Target: ArnR1-like winged helix-turn-helix domain-containing protein from Nitrososphaeria.

Target sequence: MKNYEFVRMWVLFHLGYLKSTEKVSESDEVKSFTLIDIWRLLKLSLVYDYPTILELWKLLEDLQHDGLIHIDEDAILSKSHLSITSKGLSFLMNVLKESKTNSDVNKIKERLYDLWAREARLKTPFAPFSLISKEAIKERLEKYLKEIEQGKK

Starting binder sequence: EREFEEYFDEFAEDLLSLDDEELKEFKKLLPYLIKRFKEKYRRAKKKDEDGSDPDDPGQSGRELIIFRKLFKIIEKLYRLLEEIEERRRKQ

Predicted complex (target, then binder):
């Protein structure tokens, strides 16, 4: 996979955003990302450089091996639910801090946020943030991560 | 077990929504997932034989029954995939 590191970041940022919505949701519906939802969203988001589903699955296993995500393997096949771990959230906090002084990291972050604006316009049932602006998505995730860094405020 | 059965209808809907190329790609994943389910089964069977509570042998049997149900669900999924592909070839 030629853009492995970008897709890895893309996954972590989306799962981080999904996690950030759990505290403010009054709904009892637990939102999660499944393998098929992520794969179809990646195809729509990247257009030309998206992974095959097997490449994506192997990348997800690498993320779990690194302790950054959890794969609920009791959910069969396309319904394997994904969630970000505390270590994964710490990784995202470090990326945000590094992006303030490292222009290459900032470019990756800004590209990810630009893709969110595109994904929000797709109006698909598997997009996690339809009907919300890029700025609102960015603000929610970054506020959540900052609160965790400051000791669970 | 019951959670797998609850997801089966949603899984079938997802497969029906895939186009031919997506379905072909998804089929490549199935042998990999089945290998992981077989490994979980082998670990559960070994744990049942080595670490089962001698005072409650029925608990270990229940776990094996659950894993056999998982294998049956996987076989149903293969049959569903074959039927979908067969219908699309006739179109």
């Amino acid at each position: 996979m030629k853009n492995y590191e970008f897709v890895r970041m893309w996954v972590l940022f989306h799962l981080g955003y999904l996690k950030s919505t759990e505290k403010v949701s009054e709904s009892d519906e637990v939102k999660s990302f499944t393998l098929i939802d992520i794969w179809r969203l990646l195809k729509l988001s990247l257009v030309y450089d998206y992974p095959t589903i097997l490449e994506l699955w192997k990348l997800l296993e690498d993320l779990q091996h690194d302790g950054l995500i959890h794969i609920d393997e009791d959910a069969i096949l396309s319904k394997s639910h994904l969630s970000i771990t505390s270590k994964g959230l710490s990784f995202l906090m470090n990326v945000l801090k590094e992006s303030k002084t490292n222009s290459d990291v900032n470019k990756i972050k800004e590209r990810l946020y630009d893709l969110w604006a595109r994904e929000a316009r797709l109006k698909t049932p598997f997009a996690p943030f339809s009907l919300i602006s890029k700025e609102a998505i960015k603000e929610r995730l970054e506020k959540y991560l900052k609160e965790i860094e400051q000791g669970k405020k | 077990e019951r959670e797998f059965e609850e997801y089966f209808d949603e899984f079938a809907e997802d497969l029906l929504s895939l186009d031919d190329e997506e379905l072909k790609e998804f089929k490549k994943l199935l042998p990999y997932l089945i290998k992981r389910f077989k490994e979980k089964y082998r670990r559960a069977k070994k744990k049942d034989e080595d670490g089962s509570d001698p005072d409650d042998p029925g608990q270990s049997g229940r776990e094996l029954i659950i894993f056999r149900k998982l294998f049956k669900i996987i076989e149903k999924l293969y049959r569903l995939l074959e039927e979908i592909e067969e219908r699309r070839r006739k179109q």

All structures and effects on binding described here are a prediction model's best guesses, and none was measured.

## Mutant 1

The starting design, the first incumbent, received p.Phe11Ile in helix 1, with p.Glu22Lys and p.Arg36Asn in helix 2. It had no reliable placement on the target, so the old residues had no assignable partners. The mutant was inferior by the score. It too lacked a placement, leaving no contacts to explain the result.

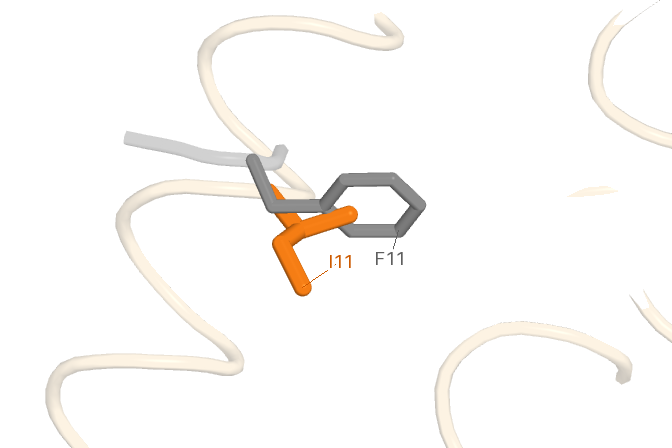
Binder p.Phe11Ile, with the old binder overlaid on the new pose and no target residue near enough to draw (close-ups show old side chains in gray, new in orange and target residues in blue). These views use one predicted model apiece and draw its polar contacts as dashes; some don't hold up in repeat predictions, and the text doesn't count them.

## Mutant 2

In helix 2, p.Glu25Thr and p.Phe37Tyr replaced residues with no known partners. The pair was predicted to impair binding. The binder's position remained uncertain, so the cause could not be traced.

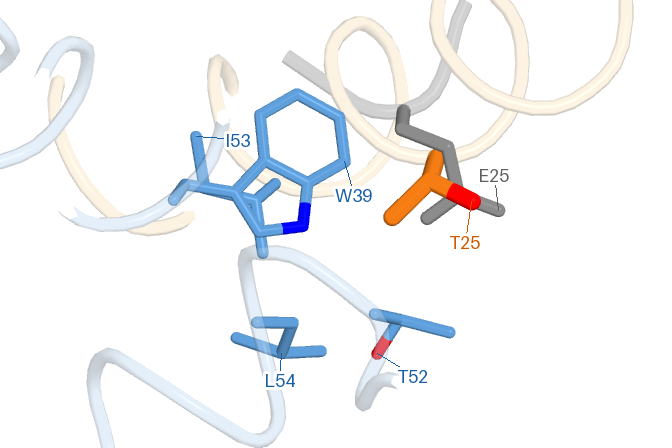
Binder p.Glu25Thr with target Trp39, Thr52, Ile53 and Leu54.

## Mutant 3

Two other helix 2 residues without established contacts changed through p.Leu29Met and p.Tyr32Leu. By the score, the starting design remained superior. Again, no dependable complex emerged to show why.

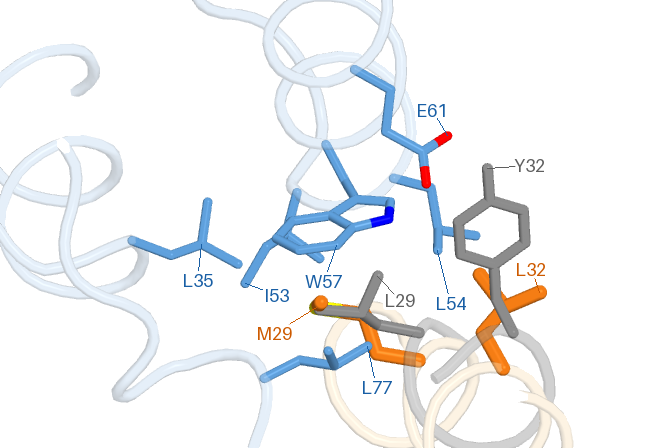
Binder p.Leu29Met and p.Tyr32Leu with target Leu35, Ile53, Leu54, Trp57 and Glu61.

## Mutant 4

This mutant combined p.Glu25Gln, p.Leu33Arg and p.Arg36Gln, all in helix 2 and all at positions with no defined contacts. The modelled interface improved, and the mutant became the incumbent.

The binder now had a credible pose. Its Gln25 lay against target Trp39, Thr52 and Ile53 and hydrogen-bonded to the Ile53 backbone. Binder Arg33 rested on target Trp57, and binder Gln36 hydrogen-bonded to target Glu61. Long polar side chains can cover hydrophobic surface while their tips find polar partners, which may have settled the helix, though no single mutation could be credited.

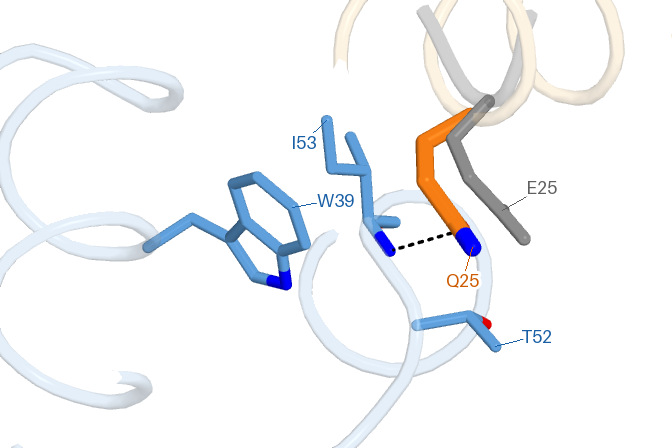
Binder p.Glu25Gln with target Trp39, Thr52 and Ile53.

## Mutant 5

Next came p.Tyr7Phe and p.Ser17Thr in helix 1 and p.Gln36Lys in helix 2. Binder Tyr7 had hydrogen-bonded to target Asp74, Ser17 had grazed target Arg40, and Gln36 had bonded to target Glu61. The mutant was far inferior by the score, and the incumbent stayed.

The pose was no longer reliable. Phenylalanine lacks the hydroxyl that probably reached Asp74, a plausible cost. Lysine could in principle have paired with Glu61, so its part was unclear.

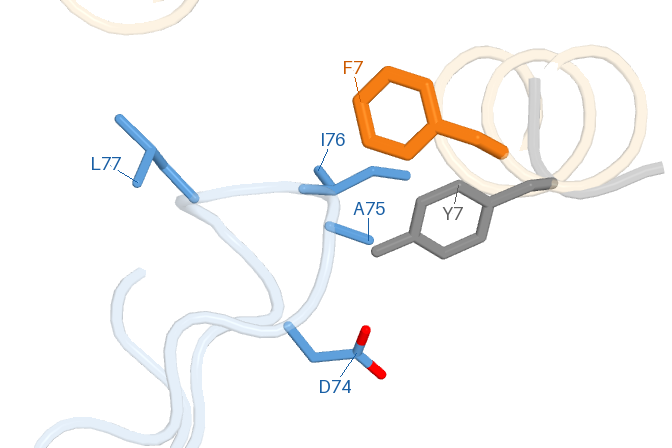
Binder p.Tyr7Phe with target Asp74, Ala75, Ile76 and Leu77.

## Mutant 6

Helix 2 received p.Phe26Leu and p.Ile34Lys. Binder Phe26 had only brushed target Ile53, and Ile34 had no lasting contact. Together they were predicted to improve binding, and both were carried forward.

Binder Leu26 nestled against target Ile36, Ile53 and Leu77, and binder Tyr32 gained contact with target Glu61. The smaller, branched leucine probably fitted this aliphatic patch better than a flat ring. Lys34 still had no regular partner, although an indirect contribution was possible.

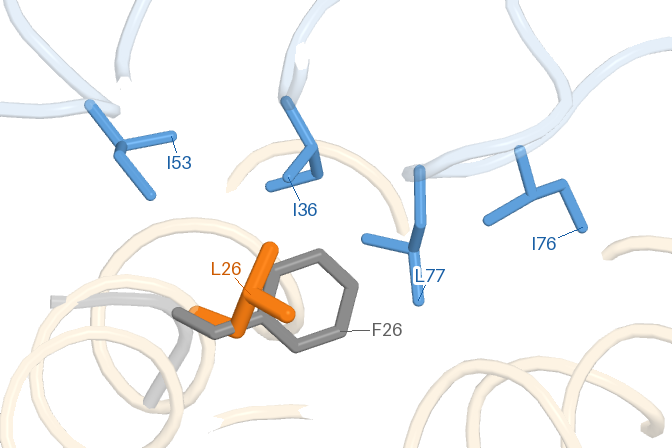
Binder p.Phe26Leu with target Ile36, Ile53, Ile76 and Leu77.

## Mutant 7

Helix 1 mutations p.Phe11Leu and p.Leu15Ala accompanied p.Leu29Tyr in helix 2. Binder Phe11 had covered target Ile76, Leu77 and Lys79, Leu15 had skimmed Leu77, and Leu29 had sat against Ile53, Leu54 and Trp57. The mutant was superior by the score and took over as incumbent.

Leu11 kept only target Ile76, Ala15 had no persistent contact, and Tyr29 met target Leu35, Ile53 and Trp57. Binder Tyr7 gained contact with target Lys79 and binder Arg33 bonded to the target Ala75 backbone, while binder Glu22 stopped packing against target Arg40. Smaller helix 1 side chains may have let the binder seat differently against the target loop around Ile76.

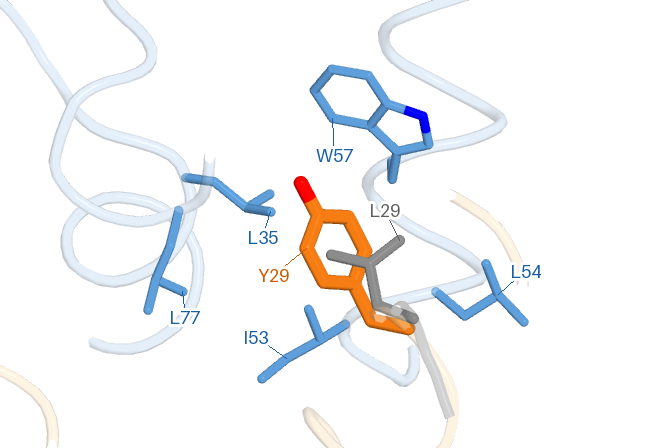
Binder p.Leu29Tyr with target Leu35, Ile53, Leu54, Trp57 and Leu77.

## Mutant 8

The middle of helix 2 took p.Leu26Arg, p.Tyr29Met and p.Tyr32His. Binder Leu26 had touched target Ile53 and Leu77, and Tyr29 had touched Leu35, Ile53 and Trp57. Binder Tyr32 had lain along target Leu54, Trp57, Lys58 and Glu61, hydrogen-bonding to the last. The modelled interface deteriorated sharply, and the mutant was dropped.

The binder adopted another pose, in which none of the new residues held a stable contact. Putting a charge into the aliphatic patch while removing both tyrosines probably dismantled the hydrophobic center.

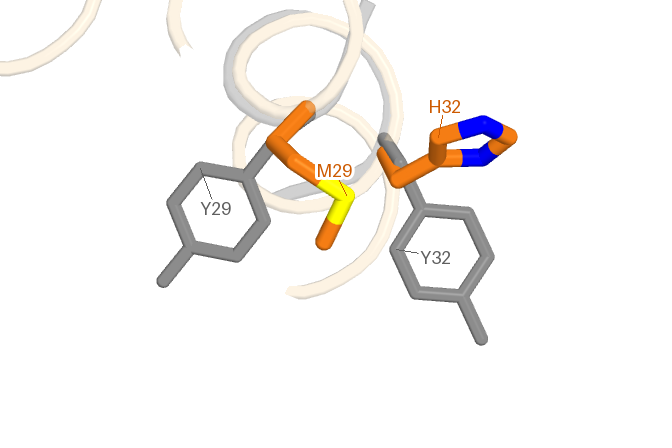
Binder p.Tyr29Met and p.Tyr32His, with the old binder overlaid on the new pose and no target residue within drawing range.

## Mutant 9

Here p.Tyr7Asn in helix 1 joined p.Glu22Ile and p.Leu30His in helix 2. Binder Tyr7 had leaned on target Ile76 and Lys79 and bonded to the Ile76 backbone. Glu22 had touched target Trp39 and formed a salt bridge with Arg40, while Leu30 had been at the fringe of Ile76. Binding was predicted to be severely impaired, so the incumbent remained.

No trustworthy pose survived. Asparagine was probably too short to replace tyrosine, and isoleucine could not pair with Arg40. Either loss, or the polar His30, might have been responsible.

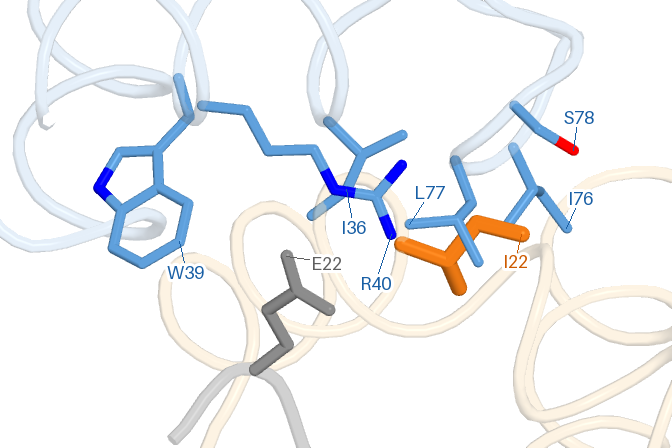
Binder p.Glu22Ile overlaid on the incumbent's pose, with target Ile36, Trp39 and Arg40.

## Mutant 10

In helix 2, p.Glu21Asp shortened an acid and p.Tyr29Leu restored the starting residue. Binder Glu21 had touched target Trp39, paired with Lys43 and hydrogen-bonded to Tyr50; Tyr29 had contacted Leu35, Ile53 and Trp57. The modelled interface was about as good as before, and the incumbent was kept.

Asp21 retained only the Lys43 salt bridge, but binder Glu22 gained packing against target Arg40 and its own bridge to Lys43, perhaps compensating. Leu29 met target Ile53, Leu54 and Trp57. This suggested that either leucine or tyrosine could cover the patch.

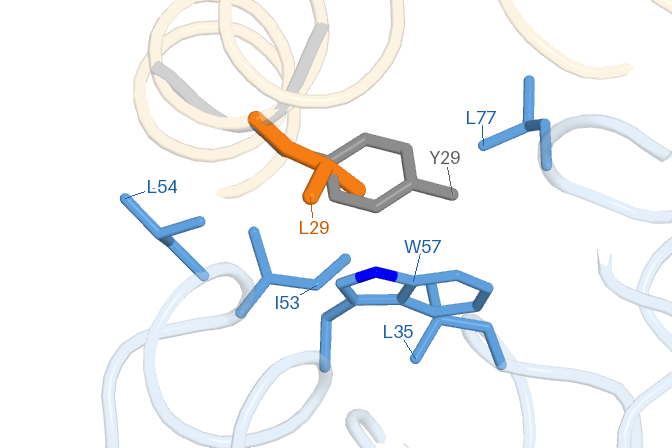
Binder p.Tyr29Leu with target Leu35, Ile53, Leu54, Trp57 and Leu77.

## Mutant 11

The mutations were p.Glu21Arg, p.Glu22Tyr and p.Arg33Lys, all in helix 2. Both binder glutamates had touched target Trp39, with Glu21 also engaging Lys43 and Tyr50, and Glu22 engaging Arg40. Binder Arg33 had rested on target Trp57 and bonded to the backbone of Glu73 and Ala75. The incumbent proved far superior by the score.

The mutant could not be placed with confidence. It had lost both acids and put a positive charge near target Lys43, probably replacing attraction with repulsion. Lys33 may have added to the cost.

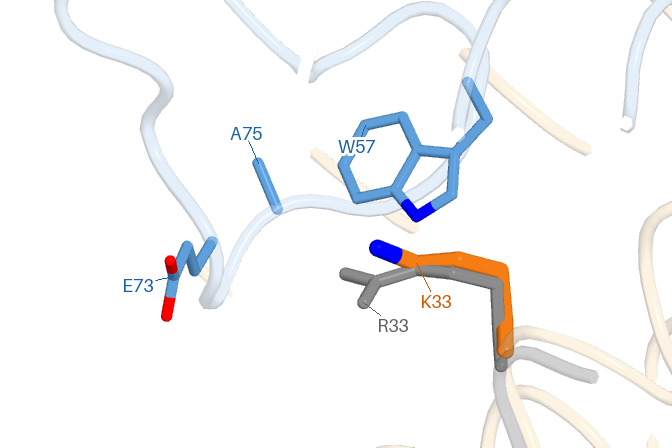
Binder p.Arg33Lys overlaid on the incumbent's pose, with target Trp57, Glu73 and Ala75.

## Mutant 12

This mutant carried p.Leu18Met in the loop after helix 1, plus p.Glu21Lys and p.Glu22Asp. Binder Leu18 had lightly touched target Arg40, and the glutamates had flanked Trp39, bridging to Lys43 and Arg40. The combination was predicted to impair binding greatly and was discarded.

The pose again became uncertain. As in mutant 11, a positive residue at binder position 21 probably opposed target Lys43. Asp22 kept its charge but may have lacked reach.

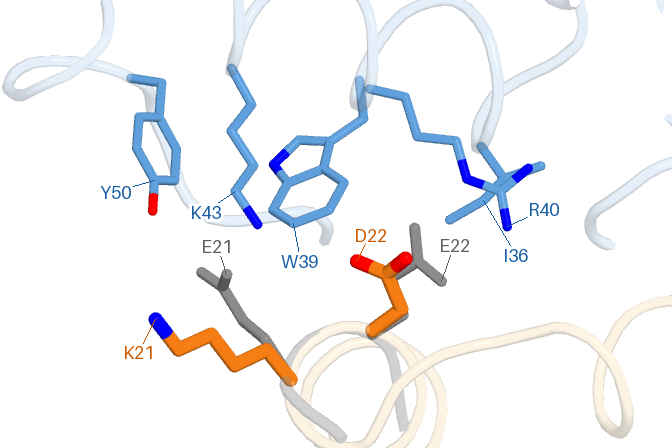
Binder p.Glu22Asp and p.Glu21Lys overlaid on the incumbent's pose, with target Trp39, Arg40, Lys43 and Tyr50.

## Mutant 13

Helix 1 received p.Tyr7Asp, and helix 2 received p.Arg33Lys and p.Lys40Arg. Binder Tyr7 had engaged target Ile76 and Lys79, Arg33 had linked Trp57 with the Glu73 and Ala75 backbone, and Lys40 had paired with Glu73. A large deterioration of the modelled interface followed, leaving the incumbent in place.

Binder Arg40 preserved the salt bridge. Asp7, however, only grazed target Ile76, and Lys33 kept Trp57 without the backbone bonds. Tyrosine's reach and arginine's branched set of hydrogen-bond donors seemed important for holding the target loop, though their effects were not separated.

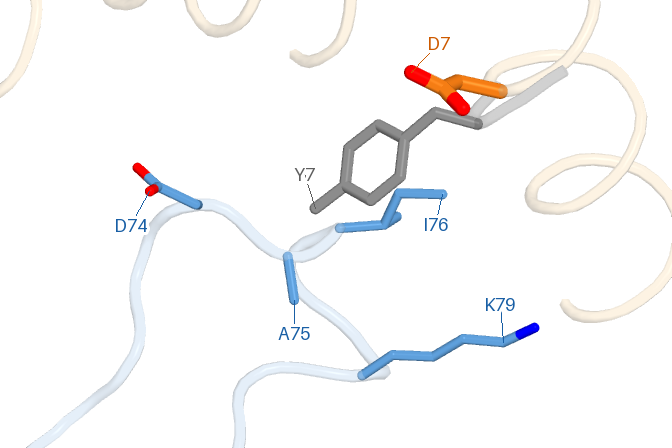
Binder p.Tyr7Asp with target Asp74, Ala75, Ile76 and Lys79.

## Mutant 14

The mutations were p.Ser17Asp at the end of helix 1, p.Leu18Phe in the following loop and p.Ile66Arg in helix 3. Binder Ser17 and Leu18 had made glancing contact with target Arg40, and Ile66 had no consistent partner. The modelled interface improved, making this the new incumbent.

Phe18 reached target Ile36 and Leu77, and Arg66 formed a salt bridge with target Asp74. Asp17 still only skirted target Arg40. Wider hydrophobic coverage and the added charge pair were both plausible sources of the gain.

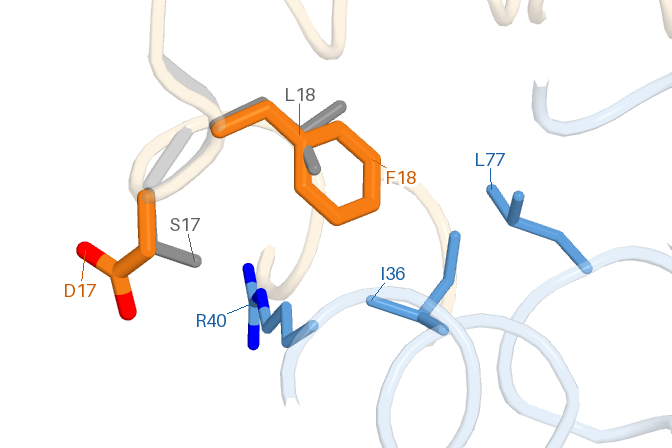
Binder p.Leu18Phe and p.Ser17Asp with target Ile36, Arg40 and Leu77.

## Mutant 15

Each helix took one mutation: p.Leu11Tyr, p.Tyr29Arg and p.Phe67Ile. Binder Leu11 had touched target Ile76, Tyr29 had covered Leu35, Ile53, Trp57 and Leu77, and Phe67 had brushed Asp74. By the score, the mutant was far inferior, and it was not kept.

It had no dependable pose. Arg29 would have put a charge among hydrophobic side chains, a likely penalty, and Tyr11 may have crowded the target loop.

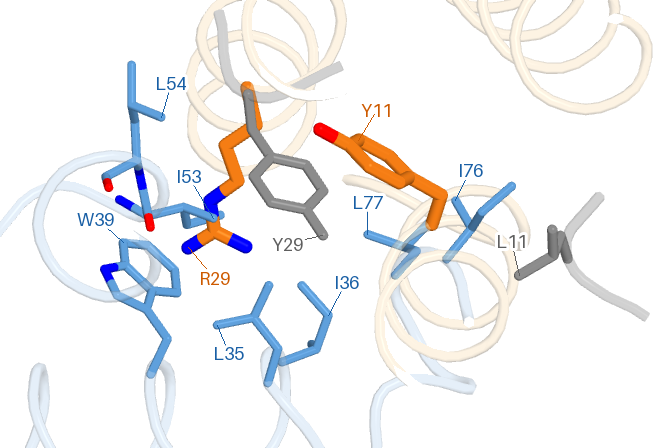
Binder p.Tyr29Arg and p.Leu11Tyr overlaid on the incumbent's pose, with target Leu35, Ile53, Ile76 and Leu77.

## Mutant 16

In helix 2, p.Gln25Glu restored the starting residue, alongside p.Ile74Phe in helix 3. Binder Gln25 had contacted target Trp39, Thr52 and Ile53, including the Ile53 backbone, and Ile74 had touched target Ile76. The pair was predicted to impair binding, and the incumbent stood.

Both new residues kept those contacts. Elsewhere, binder Phe18 lost target Ile36, and binder Arg33 lost its bonds to the Glu73 and Ala75 backbone. The bulkier Phe74 or the partly covered charge of Glu25 may have shifted the fit.

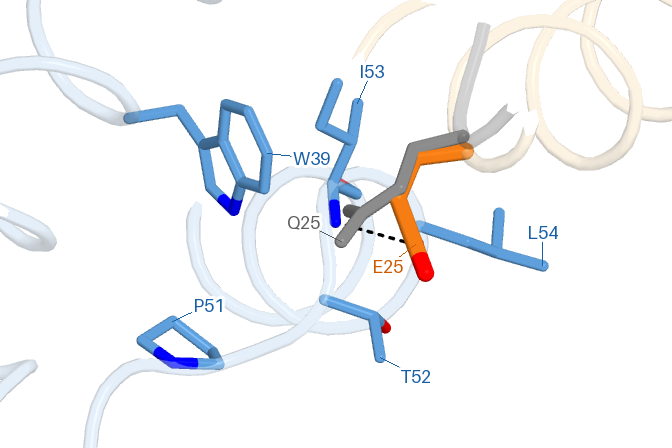
Binder p.Gln25Glu with target Trp39, Thr52 and Ile53.

## The resulting design

Mutant 14 was the best overall. It combined the mutations of mutants 4, 6, 7 and 14, had a confidently predicted interface and was far superior to the start by the score.

Final binder sequence: EREFEEYFDELAEDALDFDDEELKQLKKYLPYRKKQFKEKYRRAKKKDEDGSDPDDPGQSGRELIRFRKLFKIIEKLYRLLEEIEERRRKQ

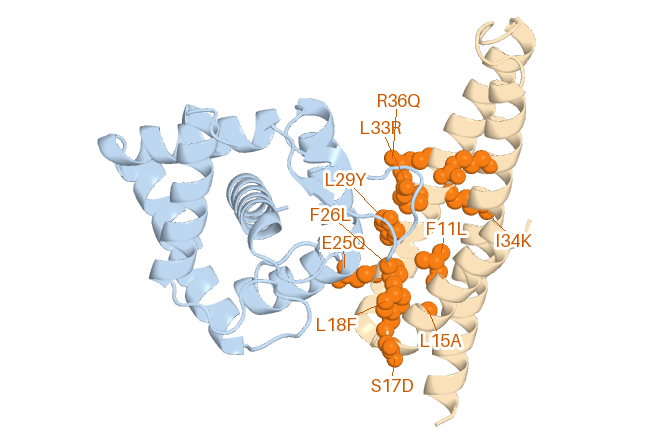
The final complex, with the target in pale blue, the binder in pale orange and side chains differing from the start as orange spheres.

## What the predictions favored

The predictions favored a hydrophobic center of binder Phe18, Leu26, Tyr29 and Tyr32 over target Leu35, Ile36, Ile53, Leu54, Trp57 and Leu77. Leucine also appeared acceptable at position 29. Alongside, binder Gln25 bonded to the target Ile53 backbone, and Tyr32 and Gln36 to target Glu61.

At the target's Glu73 to Lys79 loop, they favored long side chains able to bond to its backbone, namely binder Tyr7 and Arg33. Aliphatic residues at binder positions 11, 73 and 74 covered target Ile76, helped by Phe37.

Complementary charges lined the edges. Binder Asp19, Glu21 and Glu22 faced target Arg40 and Lys43, binder Glu10 met Lys79, and binder Lys40 and Arg66 met the target acids Glu73 and Asp74.

The predictions disfavored designs with a positive charge at binder position 21, 26 or 29, a residue other than glutamate at 22, or a replacement for Tyr7, Tyr32 or Arg33. Because every mutant combined mutations, these position-by-position preferences remained inferences.